# Interface changes in a nanobody against a bacterial OB-fold protein

The nanobody covers a patch of strands and adjoining loops on an OB-fold domain-containing protein from a Gammaproteobacteria bacterium. The strands present aliphatic side chains alongside glutamates, and the loops add mainly polar and acidic groups.

Target sequence: MNLKPSLITFILAACFSGNVLAQYTGPTTGQMHHLKEILEDSKDEQQVRIKGYLIEKTGDETYLFESDNHVISVEIEQEDFPRQEFNETHLIEITGEVDRDKGEQPEIEVDSITIVK

Starting nanobody: QVQLVESGGGLVQAGGSLTLSCVASGRTHLIKFMGWFRQAPGKEREFVAAINWDSGSTNYADSVKGRFTISRDDAKNTVYLQMNSLKPEETAVYYCAAMFLWVNPEPEKEYLYWGQGTQVTVSS

Predicted starting complex, target first:
Amino acid sequence: MNLKPSLITFILAACFSGNVLAQYTGPTTGQMHHLKEILEDSKDEQQVRIKGYLIEKTGDETYLFESDNHVISVEIEQEDFPRQEFNETHLIEITGEVDRDKGEQPEIEVDSITIVK
Amino acid sequence: QVQLVESGGGLVQAGGSLTLSCVASGRTHLIKFMGWFRQAPGKEREFVAAINWDSGSTNYADSVKGRFTISRDDAKNTVYLQMNSLKPEETAVYYCAAMFLWVNPEPEKEYLYWGQGTQVTVSS
Repeated sequence: MNLKPSLITFILAACFSGNVLAQYTGPTTGQMHHLKEILEDSKDEQQVRIKGYLIEKTGDETYLFESDNHVISVEIEQEDFPRQEFNETHLIEITGEVDRDKGEQPEIEVDSITIVK
Repeated sequence: QVQLVESGGGLVQAGGSLTLSCVASGRTHLIKFMGWFRQAPGKEREFVAAINWDSGSTNYADSVKGRFTISRDDAKNTVYLQMNSLKPEETAVYYCAAMFLWVNPEPEKEYLYWGQGTQVTVSS
């Protein structure tokens, strides 16, 4: 009564049938996409995904990020920069979290940078 | 990304008036506040006045309130500081500054772009 080798196969098939095939590429719930709203309405740790320009380096890991005529301070660790060179004329997309603990204006702690072109 | 050029400084008698000008060029559409600061000999640079670039709302240091007026001419990308009833202790180099962030406009640390300064000398 122990002739169910397919049970192991069934477990392996369940692992392959899973969510690996579907990658959601659309908006993420609770993620903000517009800098004006982020400046006005975001909470600490609010998730963001925004396009804009890195227009000035202001410190060791701090920069000004401009989007739609608004500017926010962002923190970007060295390892989070893409290896491809870019400058203030290149459109980028950043993701990260709002940080409201460090001052009056929110900042973004950047998690990723993608060069859009 | 913003260049600022002050003018209008000079020598004036106590009780007199001067108007300072500051012309902005470059990424002027990103400016949120324009401010005036001053540094007297041997003293730290101090806040004088600021104007919100969008609303036109103004902030003044207590020592100049009622005597100084900050204003803006949008067509010329120029900010003005009208200084009336000048006192000898207001002798200083006056600096124009610009800020891209929407924060308290009084601390100088928030201003990233500065002019070269213009000397104001008030004789007693």

Residues are numbered sequentially along each chain, without an antibody scheme. All structures and binding outcomes are computed, not measured.

At the start, CDR1 lies against target Glu66, Asn69 and Val71, while CDR3 reaches target Ile55, Glu56, Leu64, Val71, Ile72 and Gln105. Every change is in the nanobody, and each mutant is built on and compared with the running best.

(1) Leu101Phe, Val103Thr and Glu110Tyr, all in CDR3, are together predicted to strengthen binding. Phe101 keeps the leucine's packing against target Leu64, Val71 and Gln105, though not Ile72. Thr103, similar in shape to valine, adds a hydrogen bond to Gln105. Where Glu110 had no stable contact, Tyr110 rests on Gln105 and hydrogen-bonds to the backbone of target Gly103. These gains plausibly outweigh a lost backbone bond from binder Trp102 to Gln105, and all three changes are carried forward.

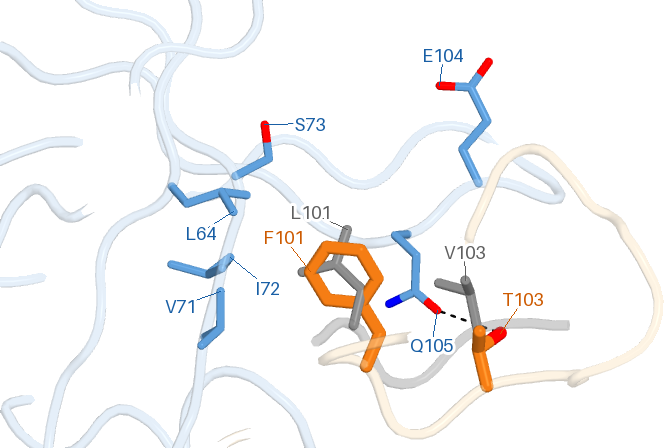
Leu101Phe and Val103Thr (old side chains gray, new orange) are shown with target residues in blue, including Leu64, Val71 and Gln105. The close-ups each come from a single predicted structure, whose polar contacts are dashed; a bond that most other predictions lack is treated as absent in the text.

(2) With Arg27His and Leu30Arg in CDR1, predicted affinity falls sharply. In the running best, Arg27 lies against target Ile55, and Leu30 against target Glu66, Asn69 and Val71. The mutant cannot be placed reliably, so its contacts are unknown. A long, charged arginine may fit the leucine's site poorly, but either change could be responsible. Neither is kept.

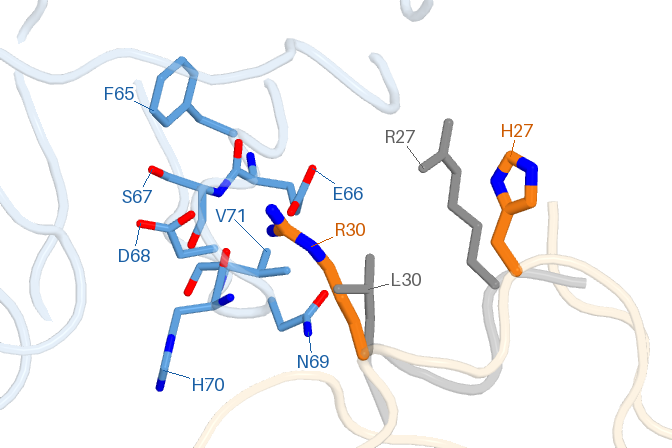
Leu30Arg and Arg27His are overlaid on the earlier design's pose beside target Phe65 through Val71.

(3) Leu30Ile and Tyr110Ser are expected to reduce affinity greatly and are discarded. No dependable binding mode emerges. Serine is probably too small to replace the tyrosine's contacts with target Gly103 and Gln105, and isoleucine, which branches nearer the backbone, may sit differently against target Val71.

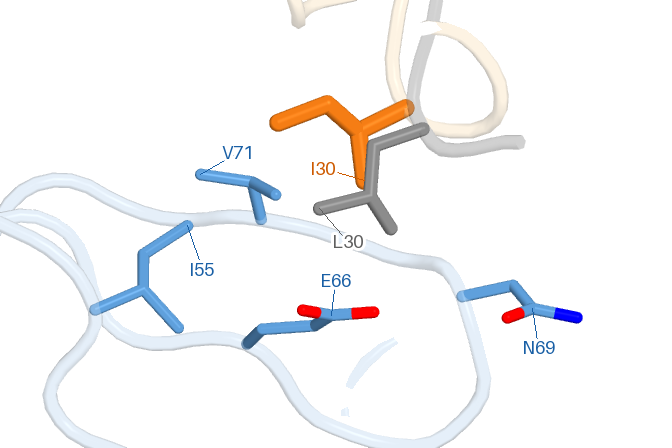
Leu30Ile is shown with target Ile55, Glu66, Asn69 and Val71.

(4) Tyr replaces Phe in the CDR3 change Phe100Tyr, which outperforms the running best in silico and is kept. The ring still covers target Leu64 and Val71 but no longer packs against Ile55. The added hydroxyl shows no hydrogen bond to the target, so the contacts do not explain the gain.

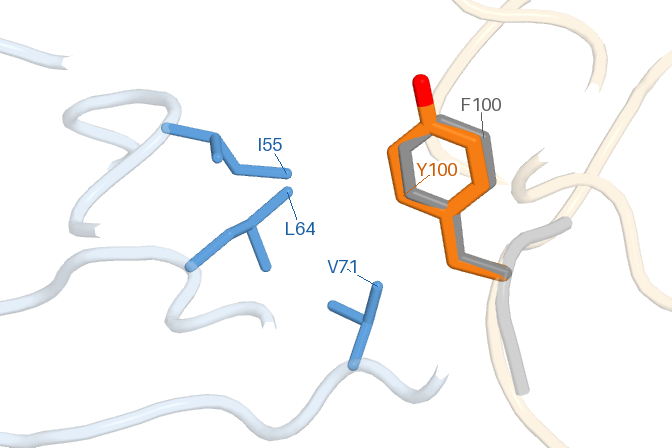
Phe100Tyr is shown with target Ile55, Leu64 and Val71.

(5) His29Asn in CDR1 leaves predicted affinity about level. The histidine only grazes target Asn69, whereas the asparagine hydrogen-bonds to it. Such a bond may gain little because both amides could otherwise bond to water. His29 stays.

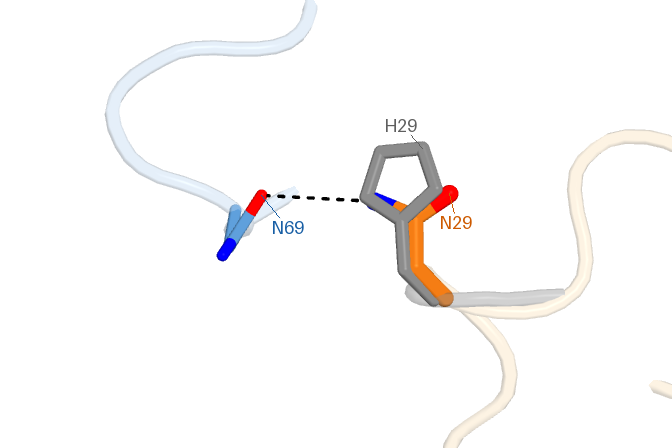
His29Asn appears beside target Asn69.

(6) Trp102Tyr in CDR3 scores about the same as the running best and is not adopted. The tryptophan makes only glancing contact with target His70 and Gln105, and the tyrosine with Gln105 alone, while binder Phe101 loses its packing against target Leu64. The large indole appears to contribute little.

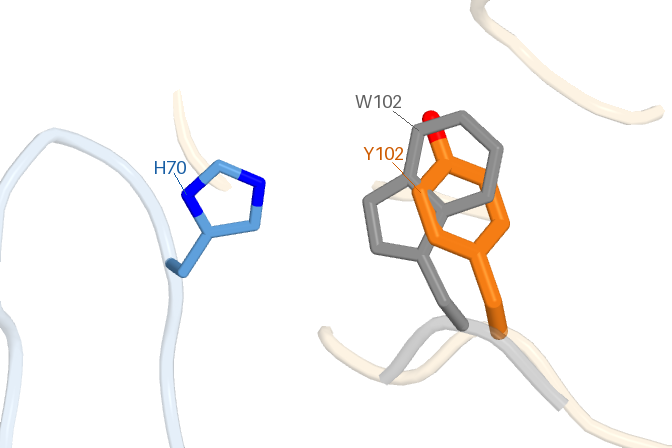
Trp102Tyr appears beside target His70.

(7) Tyr100Phe and Tyr113Met in CDR3 are predicted to weaken binding severely, and both are dropped. In the running best, Tyr113 both lies against and hydrogen-bonds to target Glu56; the mutant has no reliable placement. Restoring Phe100 merely recreates mutant 1, which has a defined interface, so the further damage points to Met113. Methionine offers neither a ring nor a hydrogen-bond donor for the carboxylate.

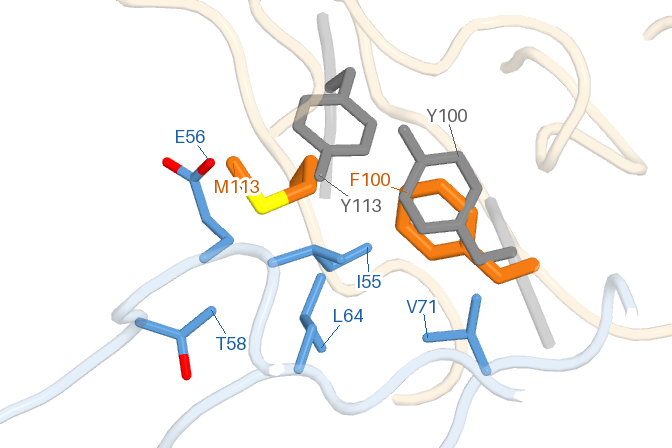
Tyr100Phe and Tyr113Met are shown with target Ile55, Glu56, Leu64 and Val71.

(8) Ser55Asp in CDR2, paired with Trp102Tyr, makes no clear difference to predicted binding. Neither serine nor aspartate at binder position 55 engages the target steadily, and Tyr102 again just brushes target Gln105. The running best is unchanged.

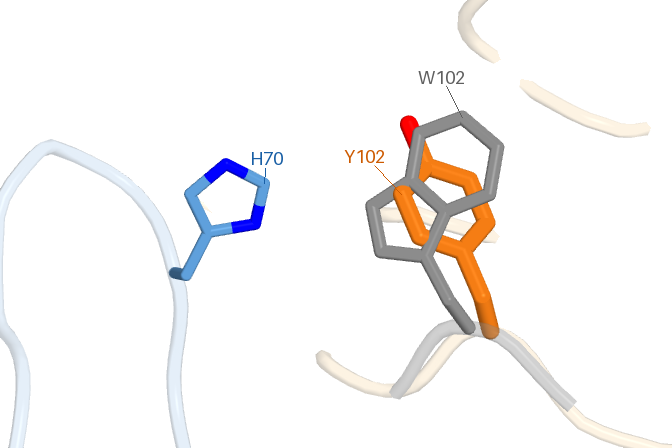
Trp102Tyr is drawn with target His70.

(9) His29Asn, Phe101Leu and Trp102Tyr together score far below the running best and are set aside. The modelled complex is too uncertain to read. Because the changes at 29 and 102 are each neutral alone, suspicion falls on the loss of the Phe101 ring from target Leu64 and Gln105, although a combined effect remains possible.

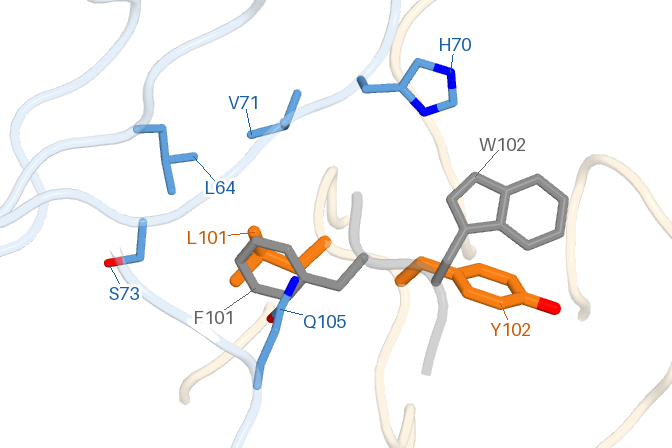
Phe101Leu and Trp102Tyr are shown with target Leu64, His70, Val71 and Gln105.

(10) With Thr103Asn and Tyr113Phe, predicted affinity falls steeply, and neither is retained. In the running best, Thr103 now touches target Gln105 only lightly, while Tyr113 bonds to target Glu56. Phenylalanine lacks the hydroxyl, a plausible cause of the loss. However, the mutant has no trustworthy pose, and Asn103 may also contribute.

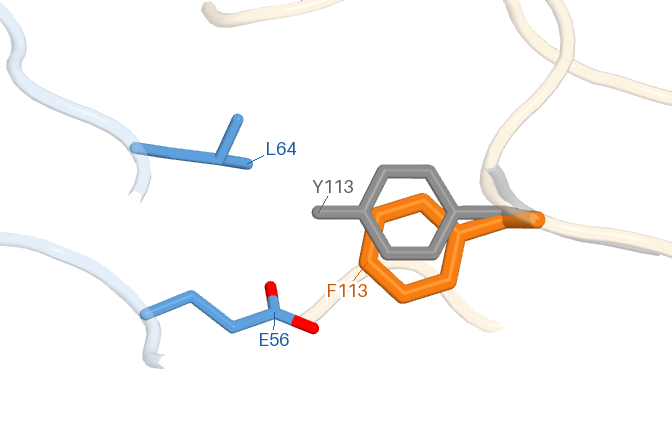
Tyr113Phe is overlaid on the earlier design's pose beside target Glu56 and Leu64.

(11) Phe101Leu and Tyr110Glu, both returns to starting residues, underperform by a wide margin in silico and are rejected. No clear docking arrangement remains. The changes remove two rings from around target Gln105 and may bring a negative charge near target Glu104. The starting design does form an interface with both residues, so their cost may depend on the surrounding sequence.

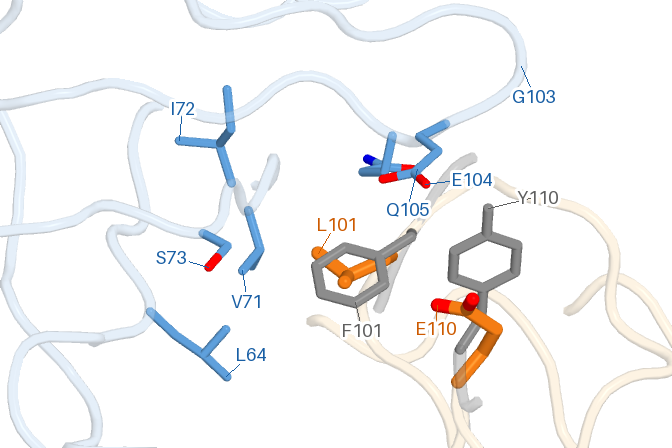
Phe101Leu and Tyr110Glu are shown with target Leu64, Val71 and Gly103 through Gln105.

(12) Met99Thr and Trp102Tyr in CDR3 are expected to enhance affinity, and this mutant becomes the running best. Position 99 has no stable target contact before or after, and Tyr102, like the tryptophan, only skims target His70 and Gln105. Elsewhere, binder Gln1 gains a backbone hydrogen bond to target Glu56 and Phe101 reaches target Ile72, while binder Leu112 leaves target Leu64. Since Trp102Tyr alone is neutral, Thr99 appears to matter, alone or with Tyr102, perhaps by altering how the loop sits.

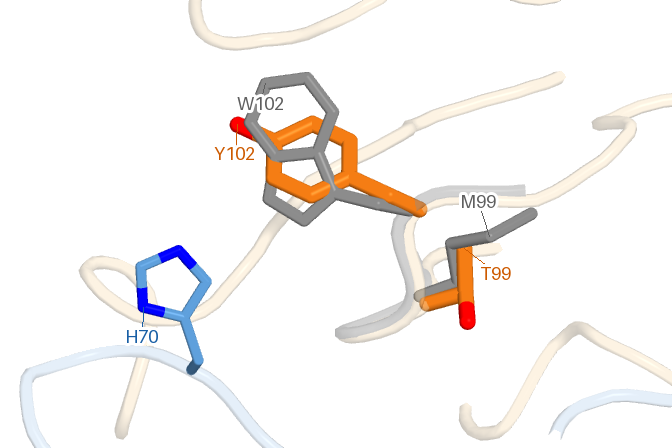
Trp102Tyr and Met99Thr are drawn with target His70.

(13) With Tyr102Gly and Pro107Val in CDR3, predicted affinity rises, and both are carried forward. Neither new residue contacts the target steadily, but hydrogen bonds gather around target Gln105. It gains bonds from the binder's Thr103 backbone and Asn104, and binder Tyr110 switches to its backbone from that of Gly103. Binder Gln1 loses its bond to target Glu56. Adding glycine and removing proline both free the backbone, which may let CDR3 settle against this target loop.

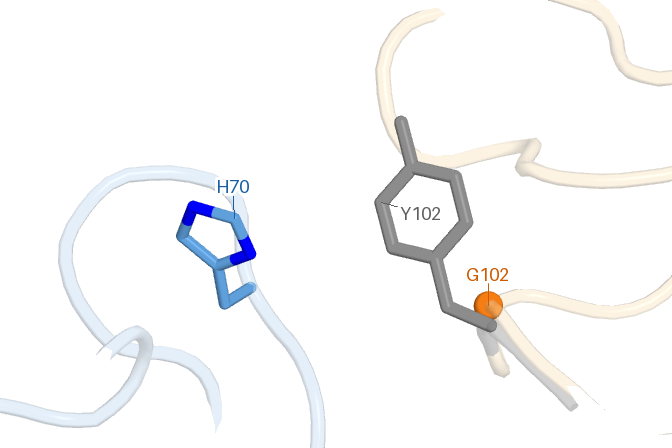
Tyr102Gly appears beside target His70.

(14) His29Gln, Leu30Asn and Tyr110His are predicted to weaken binding and are not kept. Gln29 loses the histidine's faint contact with target Asn69. Asn30 still lies against target Val71 but trades the leucine's other packing for hydrogen bonds to Glu66 and the Asn69 backbone. His110 bonds to target Glu104 and Gln105, while giving up the tyrosine's packing against Glu104. Among other shifts, binder Arg27 gains a salt bridge to Glu66, but binder Lys32 and Asn104 lose their bonds to the target, and Tyr100 loses a regained contact with target Ile55. The new polar pairings may not repay the lost packing and the cost of shedding water.

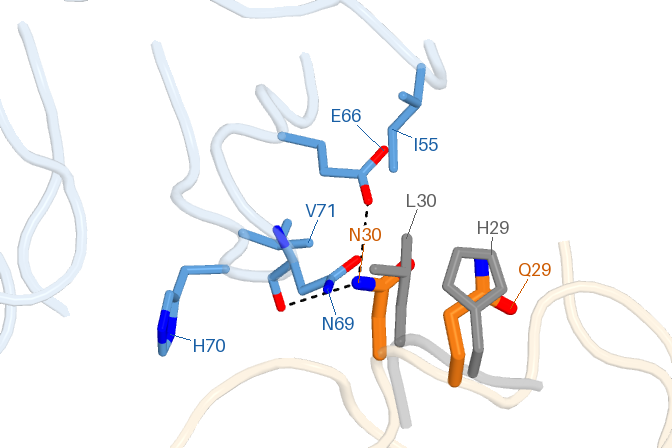
Leu30Asn and His29Gln are shown with target Glu66, Asn69, His70 and Val71.

(15) Arg27Lys and Tyr113Gln score far below the running best, which stays in place. Lys27 lacks the arginine's packing against target Ile55, and Gln113 scarcely reaches target Glu56, losing the hydrogen bond. Binder Tyr100 and Phe101 also lose contact with target Ile55 and Leu64, respectively. This fits an anchoring role for Tyr113, though the two changes are not separated.

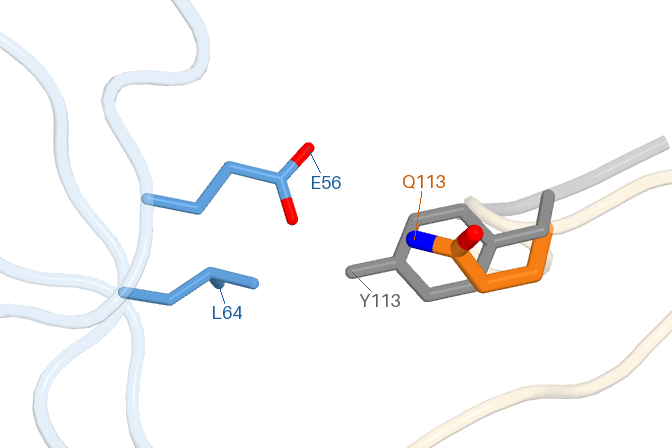
Tyr113Gln is shown with target Glu56 and Leu64.

The best design overall is mutant 13, which carries Met99Thr, Phe100Tyr, Leu101Phe, Trp102Gly, Val103Thr, Pro107Val and Glu110Tyr, all in CDR3. Its predicted binding is far stronger than that of the starting nanobody, and its interface is modelled with confidence.

Final nanobody: QVQLVESGGGLVQAGGSLTLSCVASGRTHLIKFMGWFRQAPGKEREFVAAINWDSGSTNYADSVKGRFTISRDDAKNTVYLQMNSLKPEETAVYYCAATYFGTNPEVEKYYLYWGQGTQVTVSS

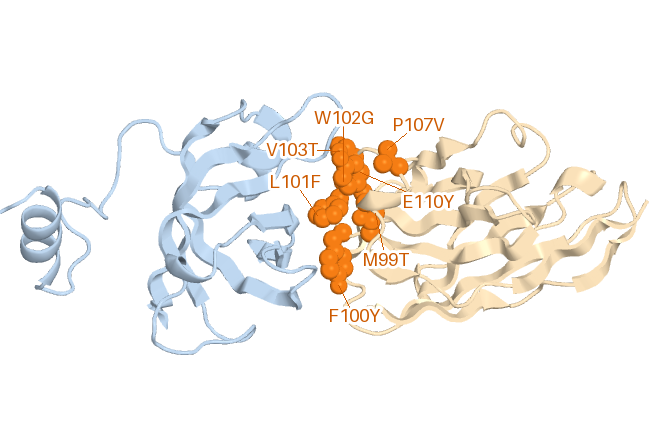
The final complex is shown with the target in pale blue, the binder in pale orange and side chains that differ from the start as orange spheres.

Against this target, the predictions favor aromatic side chains at binder positions 100 and 101, with tyrosine and phenylalanine covering the hydrophobic strand residues Ile55, Leu64, Val71 and Ile72. They also favor Tyr113, which gives target Glu56 both a ring and a hydrogen bond. At the target's Glu104 and Gln105 loop, they favor Tyr110, supported by hydrogen bonds from Thr103 and Asn104 and a salt bridge from Lys109. In CDR1, the preferred design keeps Leu30 against target Glu66, Asn69 and Val71, Arg27 against Ile55, and Lys32 bonded to the Asn69 backbone.

Binder positions 29 and 55 tolerate asparagine and aspartate, respectively, and position 102 needs no bulk. CDR3 residues that do not touch the target are worth varying, since they may shape the loop. The predictions argue against replacing Tyr113 and, on evidence from combined changes only, against shrinking Phe101 or Tyr110 or substituting Arg27 or Leu30. Extra hydrogen bonds do not by themselves raise predicted affinity, especially when they displace packing.